The binder covers a largely helical surface of a STAS domain-containing protein from an unclassified Rhizobium, where leucines and other nonpolar side chains lie among polar and charged neighbors. It is an 85-residue minibinder that meets this surface with strands, loops and a helix. Every complex described here is a computed model, and every outcome is a prediction rather than a measurement.

Target sequence: MSGKAMKKLSLEKILDLNEASALHGKLMSMRGSDLAIDGSAVERCGALCIQVLMSASKTWEQEKLSFKFSNISDALVKTMQLIGVNHEMMLAKESKQ

Starting binder: MPFEFRERFLSKNIREVYLRHEGLSTLIRIDKKKDSVDITFIAESNGRRVVMPVRVPAKEYSTEAVDKYIIEFMRILREKGISLN

Structure prediction before any mutation:
Amino acid sequence: MSGKAMKKLSLEKILDLNEASALHGKLMSMRGSDLAIDGSAVERCGALCIQVLMSASKTWEQEKLSFKFSNISDALVKTMQLIGVNHEMMLAKESKQ
Amino acid sequence: MPFEFRERFLSKNIREVYLRHEGLSTLIRIDKKKDSVDITFIAESNGRRVVMPVRVPAKEYSTEAVDKYIIEFMRILREKGISLN
């Protein structure tokens, strides 16, 4: 560990109404660190879970920390589009490593 | 300010989900009855309160149906000038 707090969260395959509480709790436990979200495994995502992710994104921004998706599945993109969220604004910029 | 999320089951048939972020609070109450499910959305912001009651046949109830009504409720809030994010 480099002594800098950077965390990663891999999202579950199903993010519907029933998973929103657990997702919220996990995000709140990770506050205080830059966060990379791996959404590549998500096969179904509901609007409530996207609302949780959007609110978390805003919380991180207000605390001047990074909240970015390292990957976003098609299922996530679909739900983001339905609620008017621009998924491109939430993606980590591709870096030339 | 961190966002709040709470969920509780008032009975086997009544579930409440509460969200609060940046002065906007939303309550979603799901009340499963014999032949229908009542889904009530209540948002409060800056002294304004918006209520969207929905009733669906029990055979049509699903978490996906709730998600679709959440999207509709967000559109109503935007029409009334209440921003979610």

Each trial modifies the template, meaning the best design so far, and is compared with it. Target residues are always labeled as such, and all others belong to the binder.

## Trial 1: P2R

P2R, in the N-terminal loop, leaves the ranking about the same and is not kept. The proline rests against target R31, while the arginine finds no steady partner, which suggests that this contact matters little.

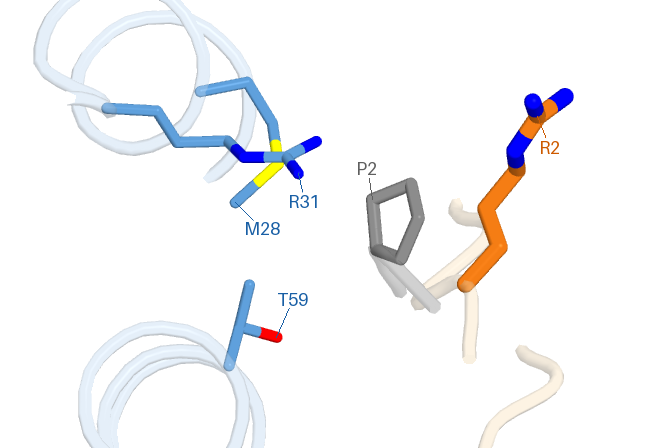
P2R near target M28, R31 and T59, with the old side chain gray, the new one orange and target residues blue, as in all close-ups. Each close-up shows one of several predicted models, with close polar atoms joined by dashes; the text goes by what most predictions agree on, which may be fewer bonds.

## Trial 2: N85L

The predicted effect of N85L, at the C-terminus, is neutral, so the template stands. The asparagine has no stable contact, whereas the leucine reaches target M54, I83 and V85. Added nonpolar contact may count for little at a chain end that is free to move.

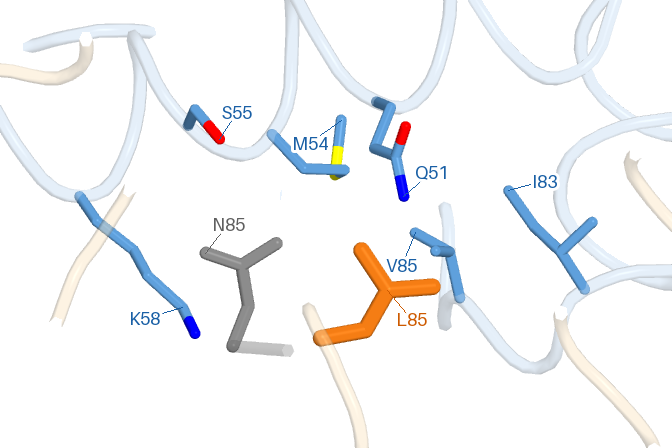
N85L with target Q51, M54, S55, K58, I83 and V85.

## Trial 3: F3W

With F3W in the N-terminal loop, the design ranks about level with the template, which stays. The phenylalanine lies against target H24, M28, V52, S55 and A56. Tryptophan keeps these and extends to target L27 and T59, so there appears to be room for a larger ring but no reward for it.

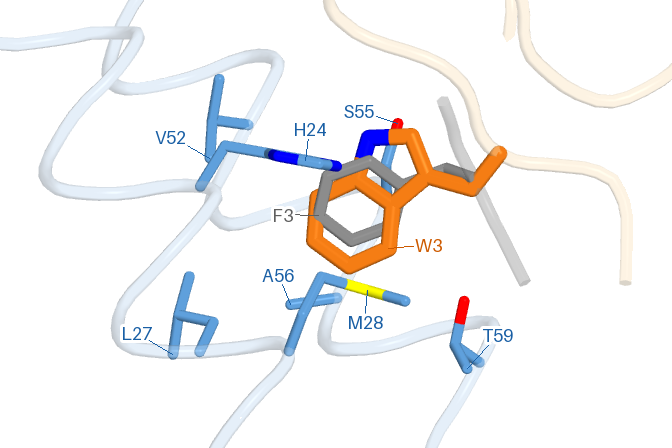
F3W among target H24, L27, M28, V52, S55, A56 and T59.

## Trial 4: D67I

D67I, in the binder's helix, ranks far worse and is discarded. The aspartate sits against target G46, and with isoleucine the binder can no longer be placed on the target with confidence. A branched, nonpolar side chain may be a poor match for the exposed backbone of a glycine loop, but there are no reliable new contacts to confirm this.

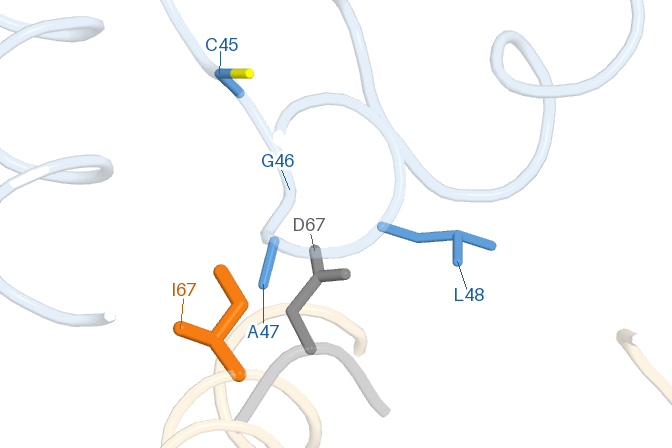
D67I beside target C45, G46, A47 and L48.

## Trial 5: I70L

The helix substitution I70L has a positive predicted effect and enters the template. Isoleucine touches target A47, and leucine reaches target L48 as well. The added contact may help, as may the removal of a branch next to the helix backbone.

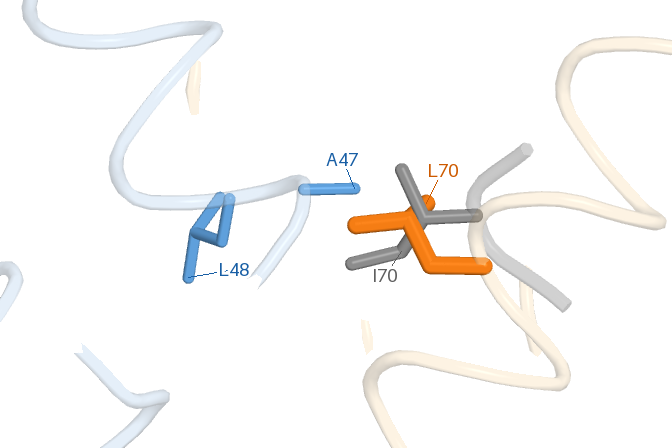
I70L with target A47 and L48.

## Trial 6: F3N and F5N

F3N in the loop and F5N in the first strand together rank far worse, and neither is kept. N3 hydrogen-bonds to target S55 but gives up target H24, M28, V52 and A56. N5 stays by target A20 and H24 and loses target S21, L48 and V52. Elsewhere, H21 leaves target K58, and D67 loses its hydrogen bond to the backbone of target A47. Small amides probably cannot cover the nonpolar surface that the rings do, though the cost cannot be divided between the substitutions.

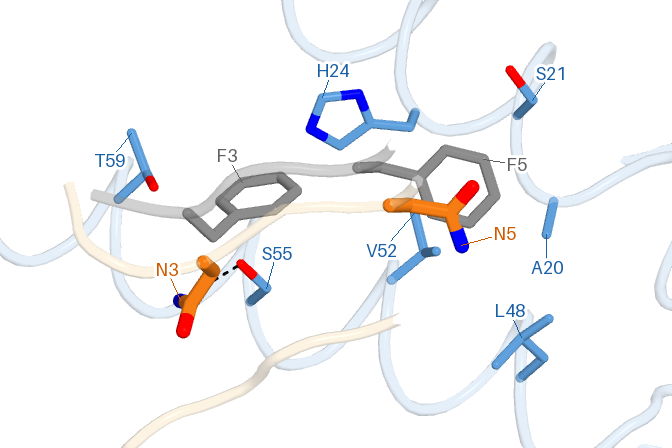
F3N and F5N with target A20, S21, H24, L48, V52, S55 and T59.

## Trial 7: E7L and R78Q

For E7L in the first strand with R78Q in the helix, the predicted effect is negative and the template is unchanged. E7 only grazes target S21, and leucine makes no lasting contact. R78 brushes target L82 and I83, and glutamine only the latter. R15 also parts from target L17, and L19 from target Q51, so the cost may be indirect.

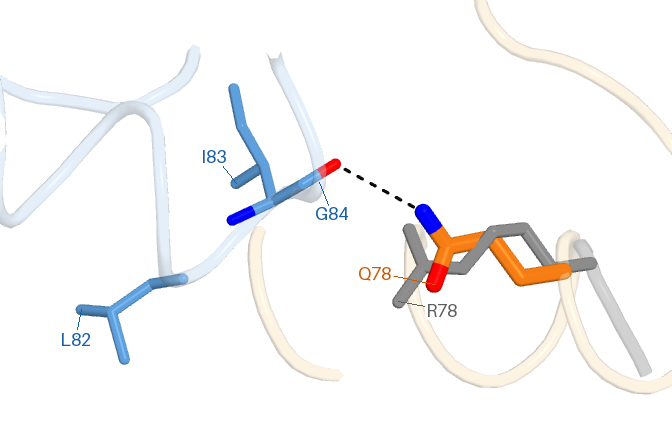
R78Q near target L82, I83 and G84.

## Trial 8: M74F

M74F, in the helix, makes no appreciable difference to the ranking and is not adopted. The ring keeps the methionine's contacts with target Q51 and I83 and adds target A47. L19 gains target V52, T26 hydrogen-bonds to target Q51, and D67 forms a salt bridge with target R44. These gains may be offset as F5 loses target L48 and D67 loses its bond to the backbone of target A47.

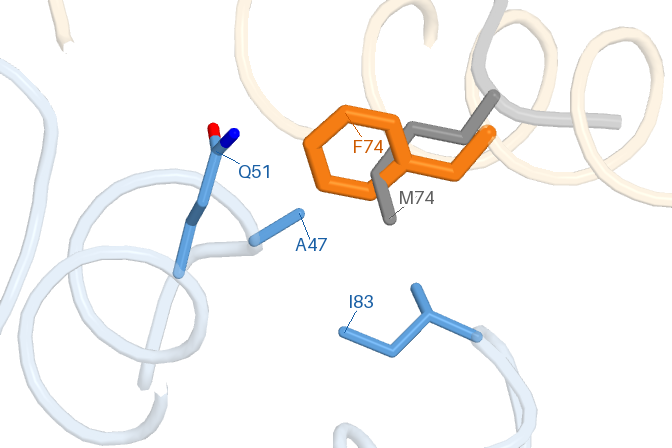
M74F with target A47, Q51 and I83.

## Trial 9: V17W and T63I

V17W in the second strand and T63I in the helix together rank better, and both join the template. Where valine hardly reaches target L17 and L48, tryptophan lies against both and hydrogen-bonds to the backbone of target L17. I63 gives up the threonine's hydrogen bond to target D16 but touches target D16, L17 and now N18.

L19 and I28 also gain target L48, and D67 gains target L17 while losing its bond to the backbone of target A47. R15 loses contact with target L17. Fuller burial of the target's leucines is a plausible reason for the improvement, but neither substitution is tested alone.

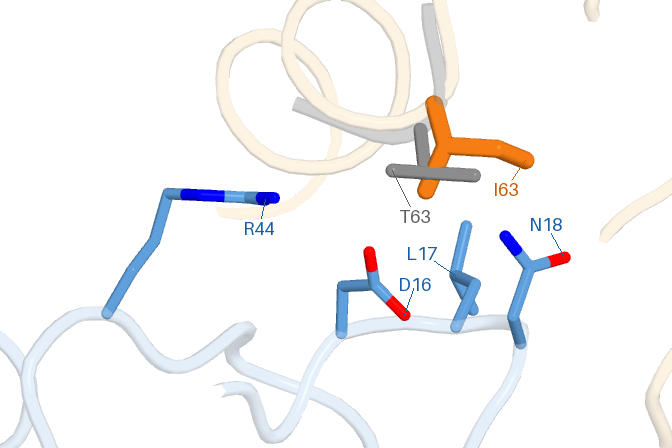
T63I beside target D16, L17, N18 and R44.

## Trial 10: F3R

The loop substitution F3R ranks about the same, and the template keeps F3. Arginine holds none of the ring's contacts with target H24, M28, V52 and S55. F5 also loses target L48, and the hydrogen bonds from H21 to target S55 and from E22 to target Q62 disappear. New contacts from L19 to target V52 and from T26 to target Q51 may compensate. In this template, F3 appears dispensable despite its broad footprint.

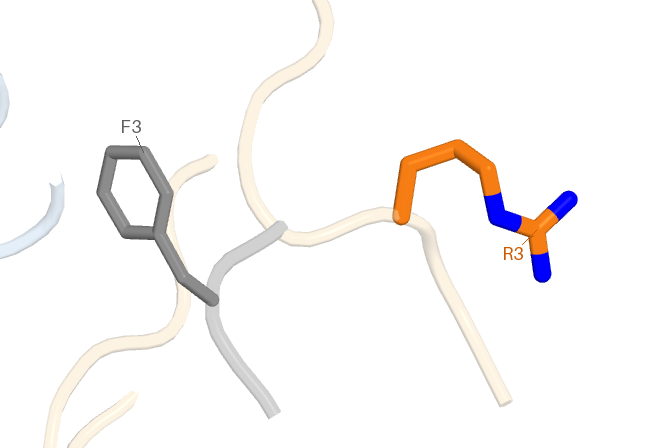
F3R, with the old binder laid onto the new pose and no target residue close enough to draw.

## Trial 11: R75K

R75K, in the helix, has a neutral predicted effect and is not carried forward. Lysine sits more fully against target L82 than arginine does, but both offer a long, flexible, positively charged chain, and either seems to serve.

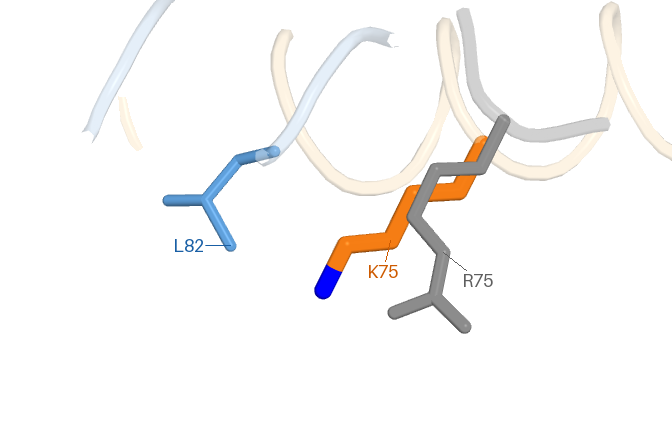
R75K next to target L82.

## Trial 12: E7D

The ranking holds steady with E7D in the first strand, and the template is retained. The shorter acid still touches target S21, while E64 loses contact with target R44 at no evident cost.

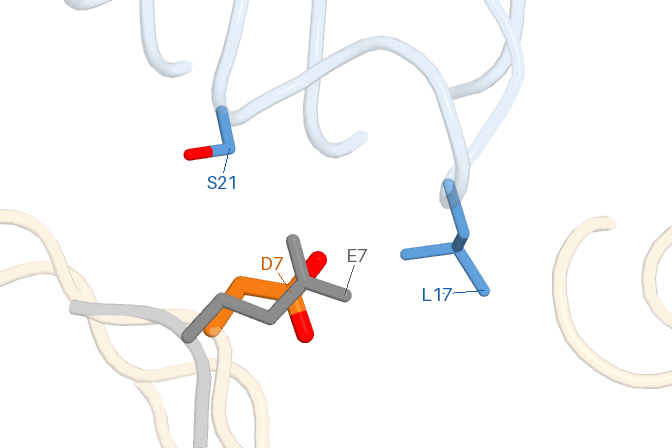
E7D near target L17 and S21.

## Trial 13: F5Y

F5Y, in the first strand, ranks worse and is dropped. Tyrosine keeps target A20, S21, H24 and V52 and adds a hydrogen bond to the backbone of target S21, but it loses target L48. Accommodating the hydroxyl may draw the ring away from a favorable nonpolar seat.

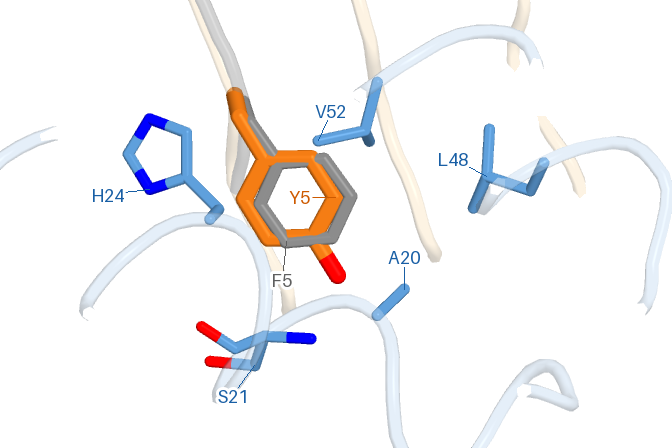
F5Y among target A20, S21, H24, L48 and V52.

## Trial 14: R78H

R78H, in the helix, ranks on a par with the template and is not kept. Arginine and histidine both rest against target G84, so this contact does not seem to require a long, charged side chain.

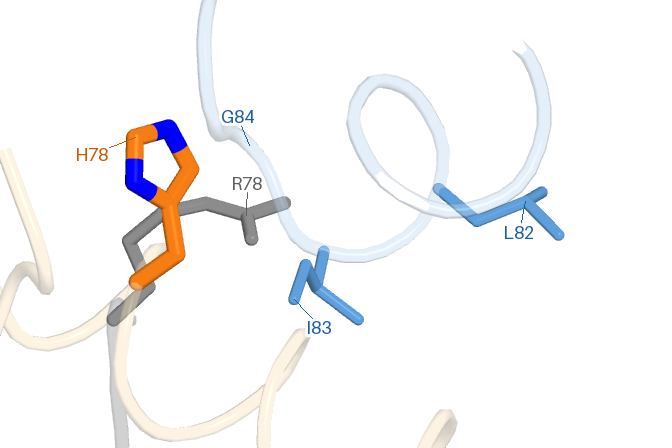
R78H with target L82, I83 and G84.

## Trial 15: F5H

The predicted effect of F5H in the first strand is negative, so F5 stays. Histidine remains against target A20, S21 and H24 and, like tyrosine, bonds to the backbone of target S21, but it loses target L48 and V52. I28 also leaves target L48, and I63 leaves target N18. Again, a hydrogen bond seems a poor exchange for nonpolar contact at this position.

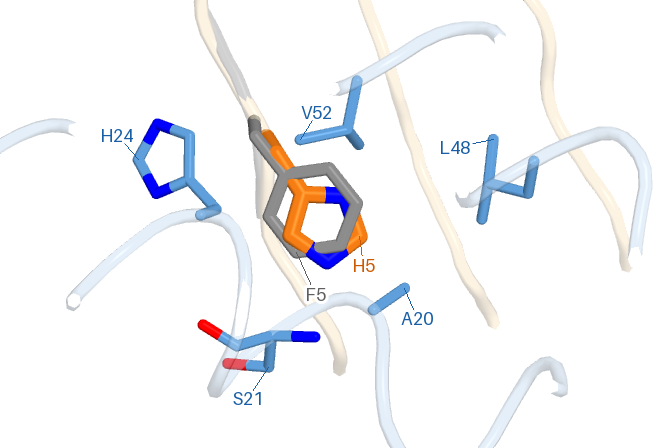
F5H among target A20, S21, H24, L48 and V52.

## Trial 16: W17F and R78K

Combining W17F in the second strand with R78K in the helix gives a design that ranks worse and is set aside. Phenylalanine still meets target L17 and L48 but lacks the ring NH that bonds to the backbone of target L17. L19 loses target L48, and D67 loses target L17. Lysine keeps target G84 and adds a hydrogen bond to its backbone. The contacts make the loss of tryptophan a plausible cause, but the trial does not separate the substitutions.

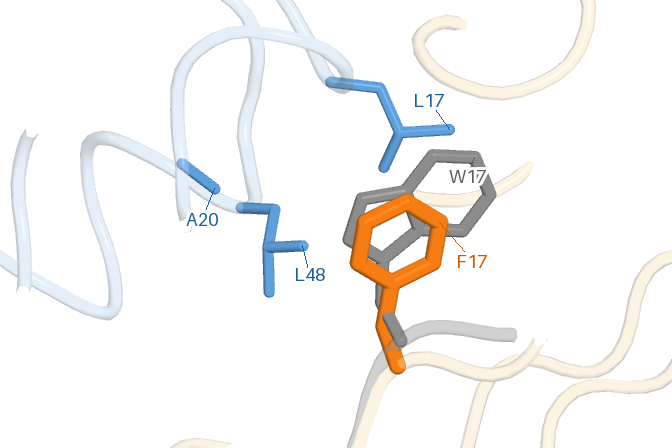
W17F with target L17, A20 and L48.

## Trial 17: I71L and M74Q

I71L and M74Q, both in the helix, leave the ranking essentially unchanged, and neither is adopted. L71 keeps target L82 but loses target I83. Q74 stays on target I83, loses target A47 and meets target Q51 through a hydrogen bond, while F3 loses target V52. With a polar partner nearby, position 74 appears able to accept an amide.

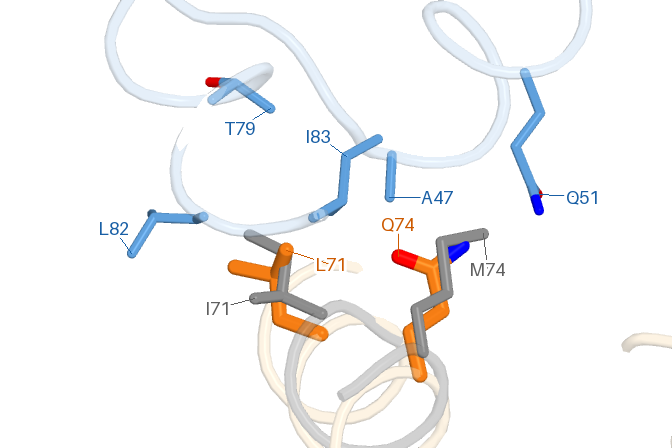
I71L and M74Q with target A47, Q51, T79, L82 and I83.

## Trial 18: F5L and E64R

F5L in the first strand and E64R in the helix are jointly neutral in their predicted effect, so the template stands. Leucine loses target V52 but keeps target A20, S21, H24 and L48, which suggests that nonpolar character matters more here than an aromatic ring. R64 touches target R44, as the glutamate does, and the like charges bring no visible net penalty.

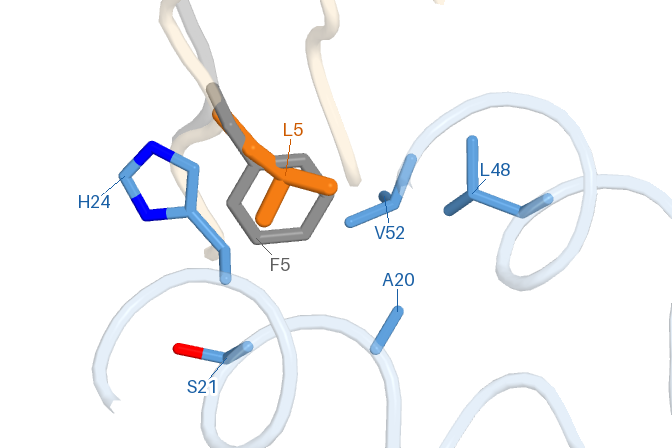
F5L among target A20, S21, H24, L48 and V52.

## Trial 19: L70N

L70N, in the helix, ranks better and is carried forward. Leucine sits against target A47 and L48, whereas asparagine only skims them, so the local contacts do not explain the gain. Elsewhere, L19 gains target V52, T26 hydrogen-bonds to target Q51, and I71 reaches target T79. The smaller side chain may let its neighbors settle more closely. Like leucine, it also lacks the original isoleucine's branch next to the backbone.

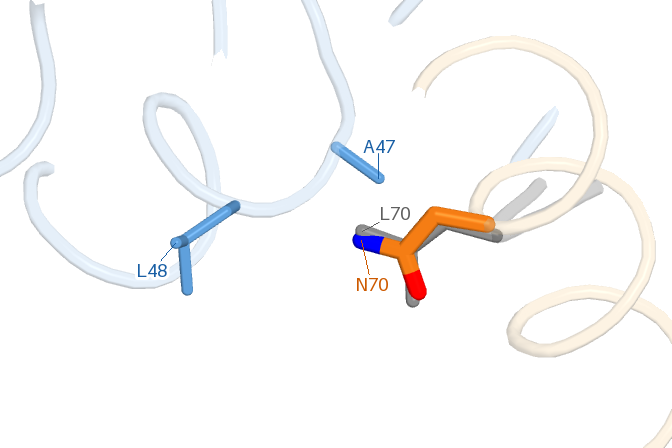
L70N with target A47 and L48.

## The resulting design

The best design overall comes from trial 19 and differs from the start by V17W, T63I and I70N. It ranks far better than the starting binder, and its interface is predicted with confidence.

Final binder: MPFEFRERFLSKNIREWYLRHEGLSTLIRIDKKKDSVDITFIAESNGRRVVMPVRVPAKEYSIEAVDKYNIEFMRILREKGISLN

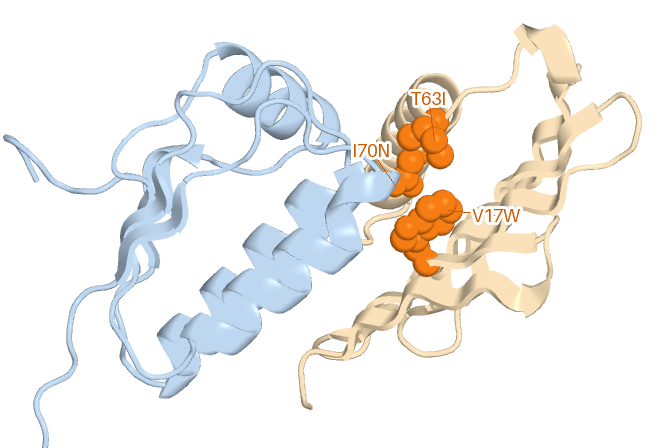
The whole final complex, with the target pale blue, the binder pale orange and the side chains that differ from the start as orange spheres.

## What the predictions favor

The predictions favor nonpolar cover over target L17, L48 and V52, supplied largely by the strand residues F5, W17, L19 and I28. Position 5 does best with a wholly nonpolar side chain: phenylalanine, or leucine in its one paired trial. Tryptophan at 17, which combines bulk with a hydrogen bond to the target's backbone, is favored together with isoleucine at 63.

In the helix, the models favor keeping D67, which lies against target G46 and pairs with target R44. At 70, asparagine ranks above leucine and leucine above isoleucine, though the comparisons use different templates. I71 and M74 cover the region around target I83. Polar contacts from R15, H21, E22 and T26 reach target N18, S55, K58 and Q51, respectively, but are not tested directly.

The substitutions to avoid are isoleucine at 67, tyrosine or histidine at 5, and asparagine at both 3 and 5, along with the pairs E7L with R78Q and W17F with R78K. Positions 2, 3, 74, 75 and 85 accept single substitutions without gain, as do 7 with aspartate and 78 with histidine, so extra contact alone is no guarantee of stronger predicted binding.